The binder covered a mostly helical surface of a predicted transcriptional regulator from Eubacteriales, where exposed leucine, methionine and phenylalanine side chains lay among charged residues. The binder itself was a 64-residue miniprotein that presented two helices to this surface. All structures were computer models, and every outcome is a prediction drawn from them, not a measurement.

Target sequence: MEQDIRSLTGSEWSLMECLWEDSPRSSMQVVSDLKRRVGWSKSTTLTMLRRMASKGLLKSTSEGGTRLYSPNLKREEATAKETKEFLDKVYQGSVSLMMSSMAENRELTQEEIDELYEILRKAEEGQK

Starting binder: MDREEEIRRIRAEIRRLERLADALLRFVDEEPEPTEETEAASALAAFIDRKIEGLQARVRELEQ

Predicted structure:
């Protein structure tokens, strides 16, 4: 339940990046930023703002008839969908299978293999 | 002082991660169809790319 909120899609991450860098912001400021950064239309941005506020990812206030948005989730608390998908592959044993295959085919040097195992170990430790 | 040293360490980490992600993506590109192994490699490469983005953001903060 709360894991789904913290596991952001790429679109949600793009909008959160805008607000993590500078908030609070009006909807039109966010529209302008996301058009420049990722090419979103106004309607896409406004729809995402409403949905993300409804999901609890954003806080909004109304000041003088202008709605302002702020993040309701710290960057450090957010998990990219890519991170969740990777950890799922670790739990399934698929990463170990990949490592064995790449090592057998000499597609990685021993140093690269060791570095990948270190990344895996750190990712498992960071979950604690 | 410590700031310049920290930036240097972060940039070195970014370079190491980029090389690893490239190796993983080459492995994926050599297979015409998805396999359990290439899906794992793609997932790890995407995870690494996300870490690189965070490190790049940290460098931008330190350079201000």

Each variant was built on, and compared with, the best design so far, called the template. Substituted residues belong to the binder, and their contact partners to the target.

The first variant was L17F/F27I, in helix 1. L17 grazed the target's I119, while F27 rested on M102 and E107. It came out behind in the prediction and could not be placed reliably on the target, so no new contacts could be read.

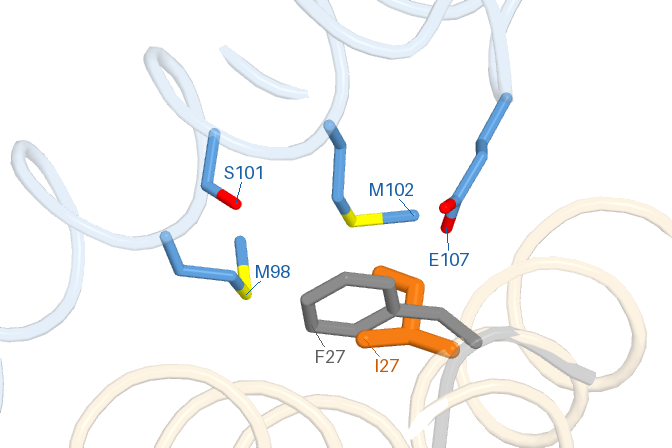
F27I overlaid on the earlier pose near target M98, S101, M102 and E107, with the old side chain gray, the new one orange and the target blue. In every panel, a dashed line is a polar contact in that particular model; some don't hold up in repeat predictions, and the text doesn't count them.

R16Y/L20W replaced an arginine that skimmed E115 and a leucine lying against E112 and L116. The predicted effect was negative. With no dependable pose, crowding by the two rings was only a possible explanation.

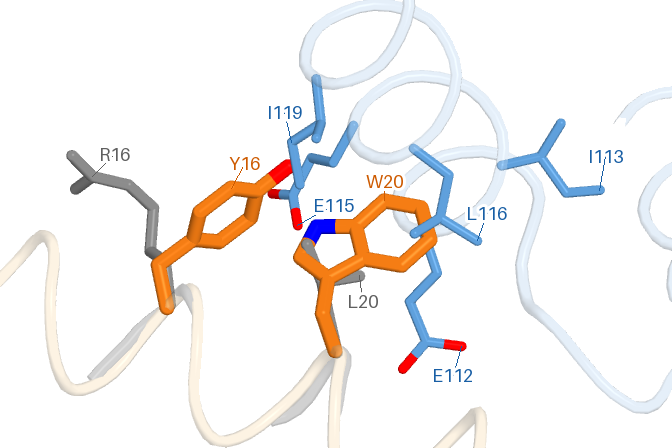
R16Y/L20W overlaid on the earlier pose, beside target E112, E115, L116 and I119.

L20M/E39D/A43G changed the same leucine, a glutamate salt-bridged to K89, and an alanine just reaching F86 and K89. The modelled interaction got weaker, and its geometry was uncertain. Aspartate has less reach than glutamate, and glycine may have loosened helix 2.

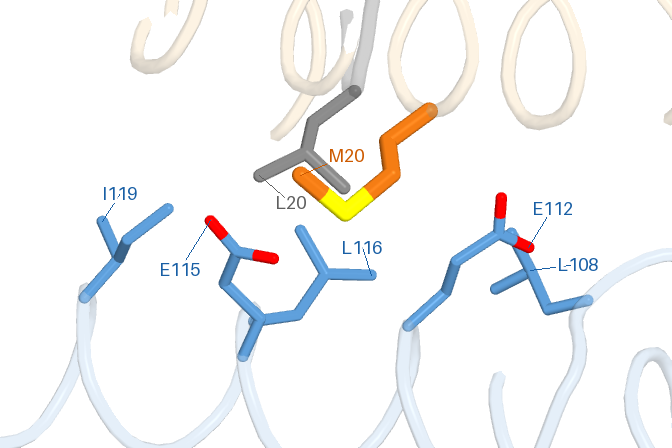
L20M with target L108, E112, E115, L116 and I119.

In A23F/F27R/R50F, the old A23 brushed M102 and L108, F27 covered M102 and E107, and R50 lay against W13 and A80 while pairing with E82. This was a predicted loss, without a trustworthy pose. Giving up both a nonpolar contact and a salt bridge could account for it.

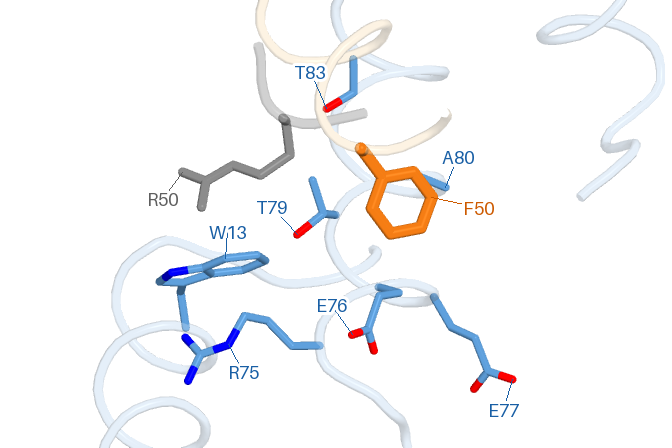
R50F with target W13, R75, T79, A80 and T83.

E37D/F47L shortened two side chains in helix 2: E37, against L97 and M98, and F47, against T83, F86 and I119. It was predicted to destabilize the complex. No clear placement emerged to show which substitution mattered.

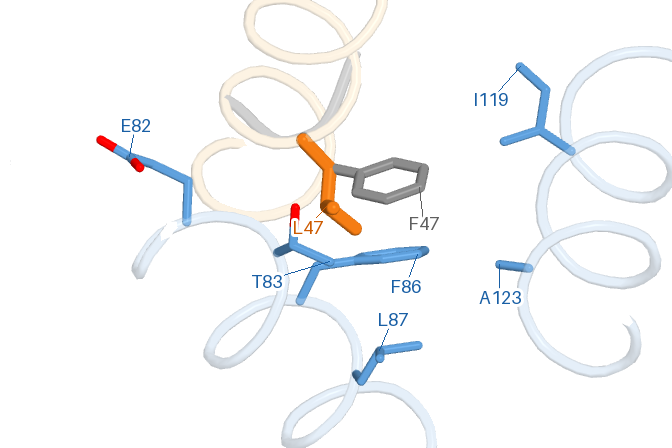
F47L overlaid on the earlier pose, near target T83, F86 and I119.

A23K/A46E put charges in place of two alanines, one at the edge of M102 and L108, the other against E82. The variant came out ahead in the prediction and became the template. K23 lay along L108 and formed a salt bridge with E112, whereas E46 had no lasting partner and binder F27 lost E107. Lysine's nonpolar stem and charged tip made it the likelier contributor.

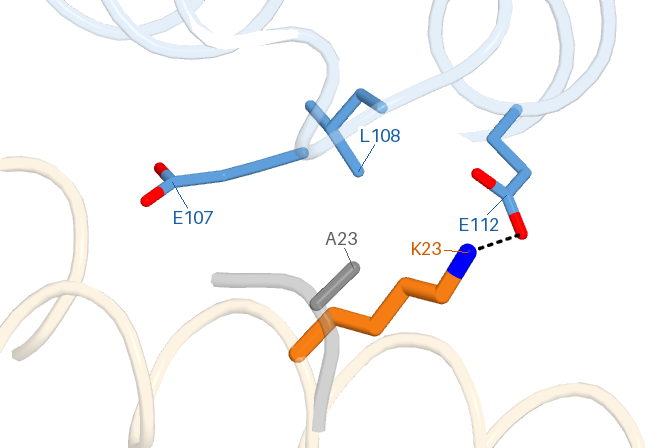
A23K with target E107, L108 and E112.

A43D/L44F altered an alanine touching F86 and a leucine touching F86 and L116. The modelled interaction got stronger, and both substitutions were carried forward. D43 kept F86 and gained a salt bridge with K89. F44 added V95, I119 and L120 to the leucine's contacts, suggesting that it filled a hydrophobic pocket more completely. Either could have helped.

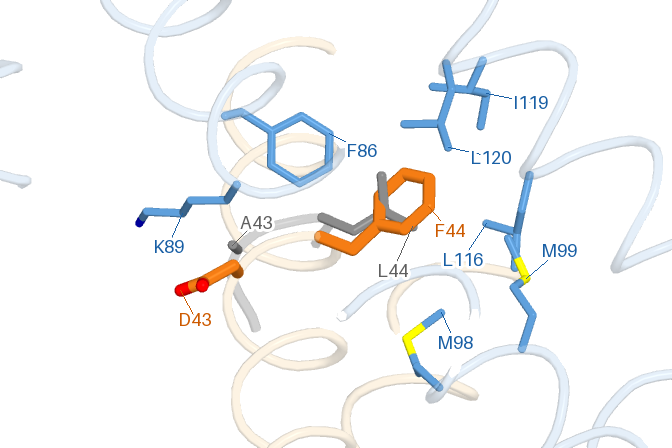
A43D/L44F with target F86, K89, L116, I119 and L120.

R16K/E30R/E53Q involved R16, which leaned on E115; E30, which sat near the like-charged E107; and E53, which grazed W13. The prediction was essentially unchanged, so the template stayed. K16 kept E115, R30 paired with E107 and Q53 hydrogen-bonded to W13, while binder D43 lost some contact with K89. The new polar interactions may have been too exposed to water to add much.

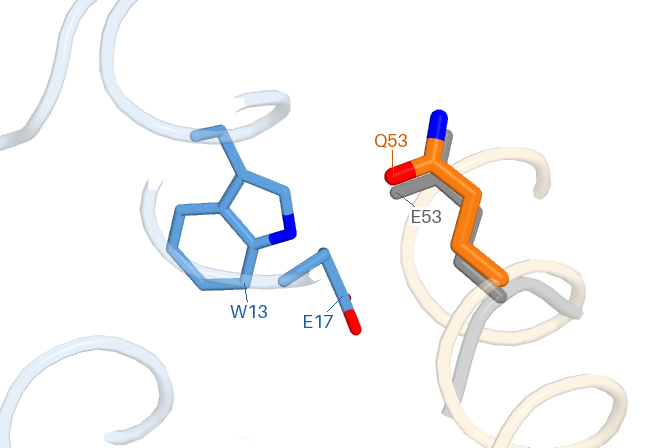
E53Q with target W13 and E17.

L24I/F44Y/F47E changed the middle of the interface. L24 touched M98, M102 and L116, F44 occupied its pocket, and F47 met T83, F86, I119 and A123. A large predicted loss followed, and the binder had no settled position. Burying a hydroxyl or a carboxylate among nonpolar residues was probably costly.

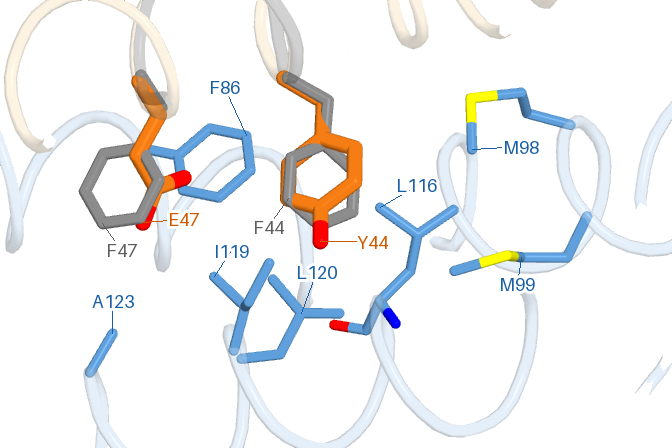
F44Y/F47E overlaid on the earlier pose, among target F86, L116, I119, L120 and A123.

E30R/E31H replaced the glutamate near E107 and a loop glutamate with no regular partner. The predicted effect was neutral, and neither was kept. R30 again formed a salt bridge with E107, to no evident benefit, and H31 stayed clear of the target.

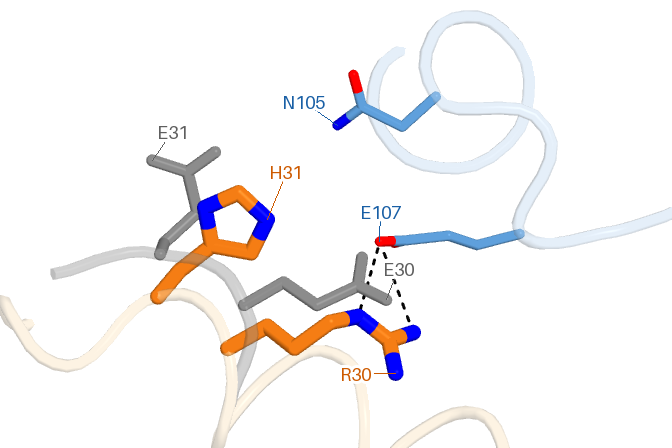
E30R/E31H near target N105 and E107.

K23N/F47L exchanged the lysine on L108 and E112, along with the ring on T83, F86, I119 and A123. The variant came out far behind in the prediction, lacking a credible pose. Asparagine could not supply the salt bridge, and leucine may have been a poor substitute for a flat ring.

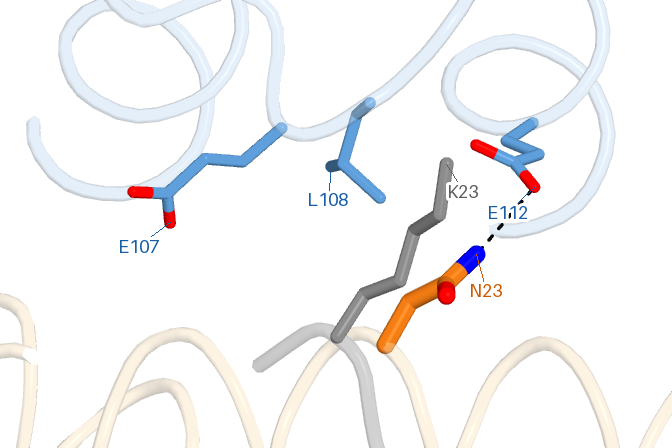
K23N with target E107, L108 and E112.

F47H/E53Q changed that same ring and the glutamate skimming W13. It was predicted to stabilize the complex and became the template. H47 kept F86, gave up its other neighbors and hydrogen-bonded to E82, while Q53 settled against W13 and E17. Binder R50 gained a hydrogen bond to the backbone of L8 and binder A57 reached E21, though binder E36 and D43 lost some packing. Histidine plausibly suited a spot bordered by both an aromatic and an acid, and glutamine avoided a like charge beside E17.

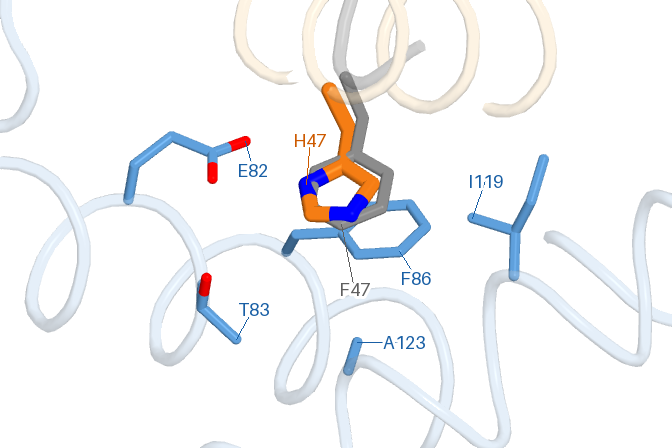
F47H with target E82, T83, F86, I119 and A123.

In E37P/K51Q/A57S, the outgoing E37 touched L97 and M98, K51 touched I119, and A57 touched E21. The result was a predicted gain, and all three entered the template. P37 kept only L97, Q51 just brushed E82, and S57 hydrogen-bonded to E21. Binder F44 also reached M98, and binder E36 regained L97. The hydrogen bond may have helped, as may proline's rigidity near the start of helix 2.

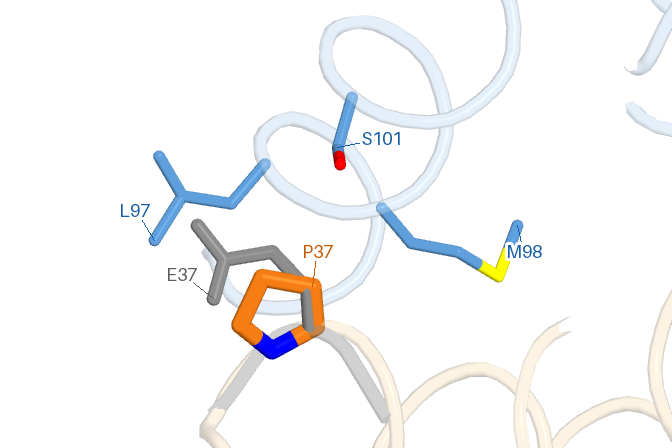
E37P with target L97, M98 and S101.

D43N/Q53H/R60K replaced the aspartate paired with K89, the glutamine on W13 and E17, and an arginine paired with E21 but close to the target's R37. The modelled interaction got weaker. N43 still touched K89 without a salt bridge, H53 kept only E17, and K60 still paired with E21, although binder S57 lost its hydrogen bond there. These losses together probably explained the decline.

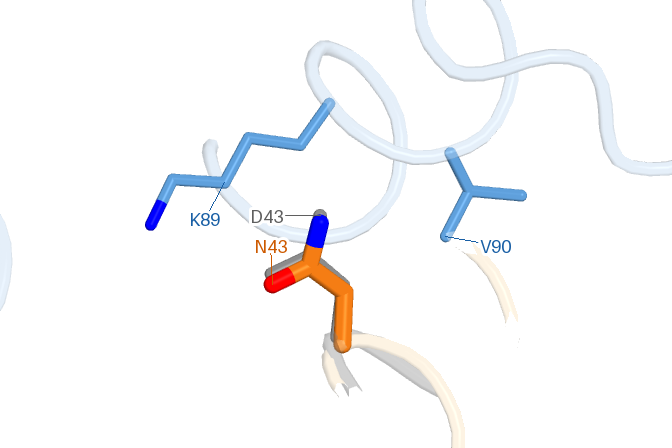
D43N with target K89 and V90.

F44I/I48G reduced the pocket-filling phenylalanine and an isoleucine resting on I119. The predicted effect was strongly negative, and no convincing pose was found. The smaller residues likely left the hydrophobic patch underfilled, and glycine favors helices poorly.

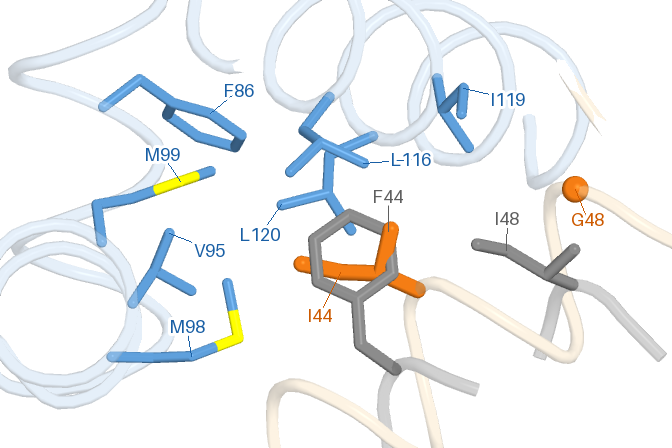
F44I/I48G with target F86, V95, M98, L116, I119 and L120.

L20W/L24F enlarged two leucines, one against E112, E115 and L116, the other against M98, M102 and L116. It came out behind in the prediction. W20 added L108, I119 and a hydrogen bond to E115, and F24 kept the leucine's partners. However, binder R16, K23 and I48 lost packing against E115, E112 and I119, respectively, with K23 turning toward M102 and E107. The extra bulk seemed to displace useful neighbors.

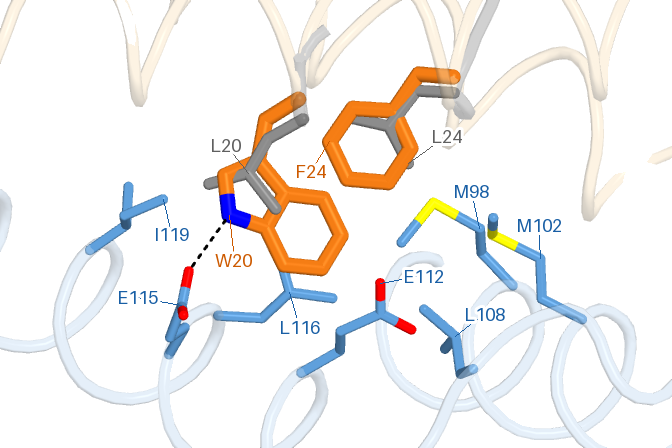
L20W/L24F with target M98, M102, L108, E112, E115, L116 and I119.

R16K/E30R/H47F changed the arginine now salt-bridged to E115, the glutamate near E107, and the histidine bonded to E82. A predicted loss resulted. K16 lost the salt bridge, R30 gained one with E107, and F47 regained T83, I119 and A123 but left E82. Since R16K and E30R had appeared in a neutral variant earlier, losing the histidine was the likelier cause.

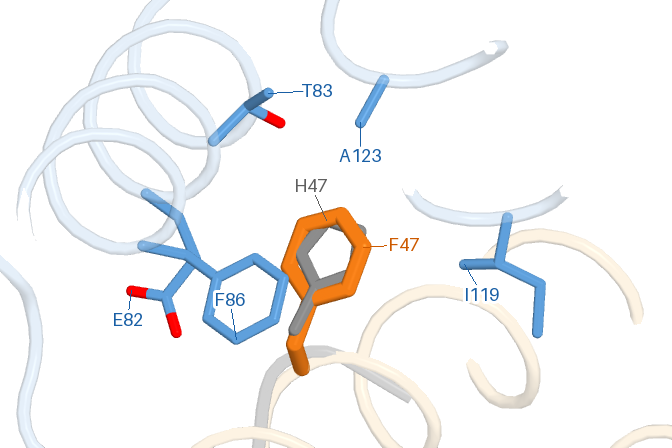
H47F with target E82, T83, F86, I119 and A123.

F27Y/F44M altered the ring on S101 and M102 and the ring in the pocket. It was predicted to destabilize the complex. Y27 kept M102 and hydrogen-bonded to S101, but M44 held only F86, L116 and L120. Losing V95, M98 and I119 probably outweighed the new bond.

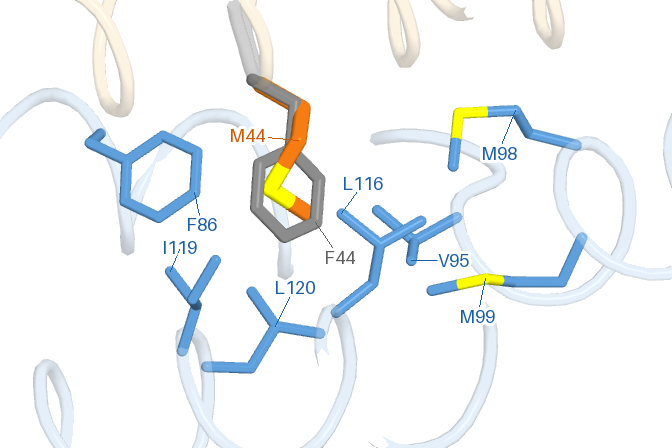
F44M with target F86, V95, M98, L116, I119 and L120.

The best design overall carried A23K/E37P/A43D/L44F/A46E/F47H/K51Q/E53Q/A57S. It came out far ahead of the starting binder in the prediction, with a confidently modelled interface.

Final binder: MDREEEIRRIRAEIRRLERLADKLLRFVDEEPEPTEPTEAASDFAEHIDRQIQGLQSRVRELEQ

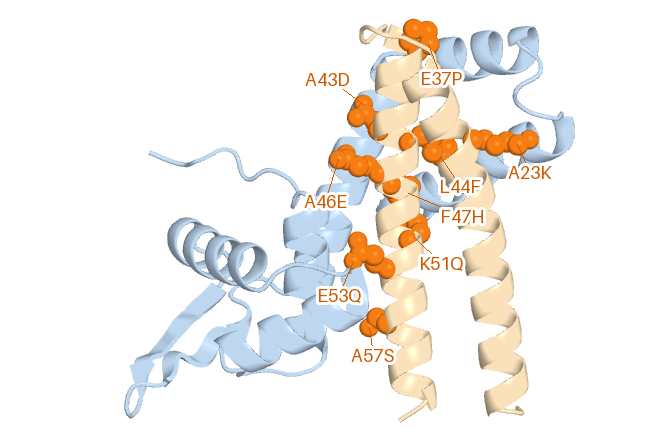
The final complex, with the target pale blue, the binder pale orange and side chains that differ from the start as orange spheres.

No substitution was tested alone, so preferences at single positions remain inferences. The predictions favored a well-filled hydrophobic center: phenylalanine at binder position 44 against the target's F86, V95, M98, L116, I119 and L120, supported by binder L20, L24, F27 and I48. Around it they favored matched polar side chains, with binder R16 and K23 facing target E115 and E112, D43 facing K89, and H47 between E82 and F86. Further along helix 2, binder R50 and Q53 covered target W13, while S57 and R60 engaged E21.

The predictions disfavored variants with tyrosine, isoleucine or methionine at binder position 44, leucine or glutamate at 47, tryptophan at 20, or glycine within helix 2. An added salt bridge to the target's E107 brought no predicted gain, so at the rim they favored keeping the established pairs over simply adding more.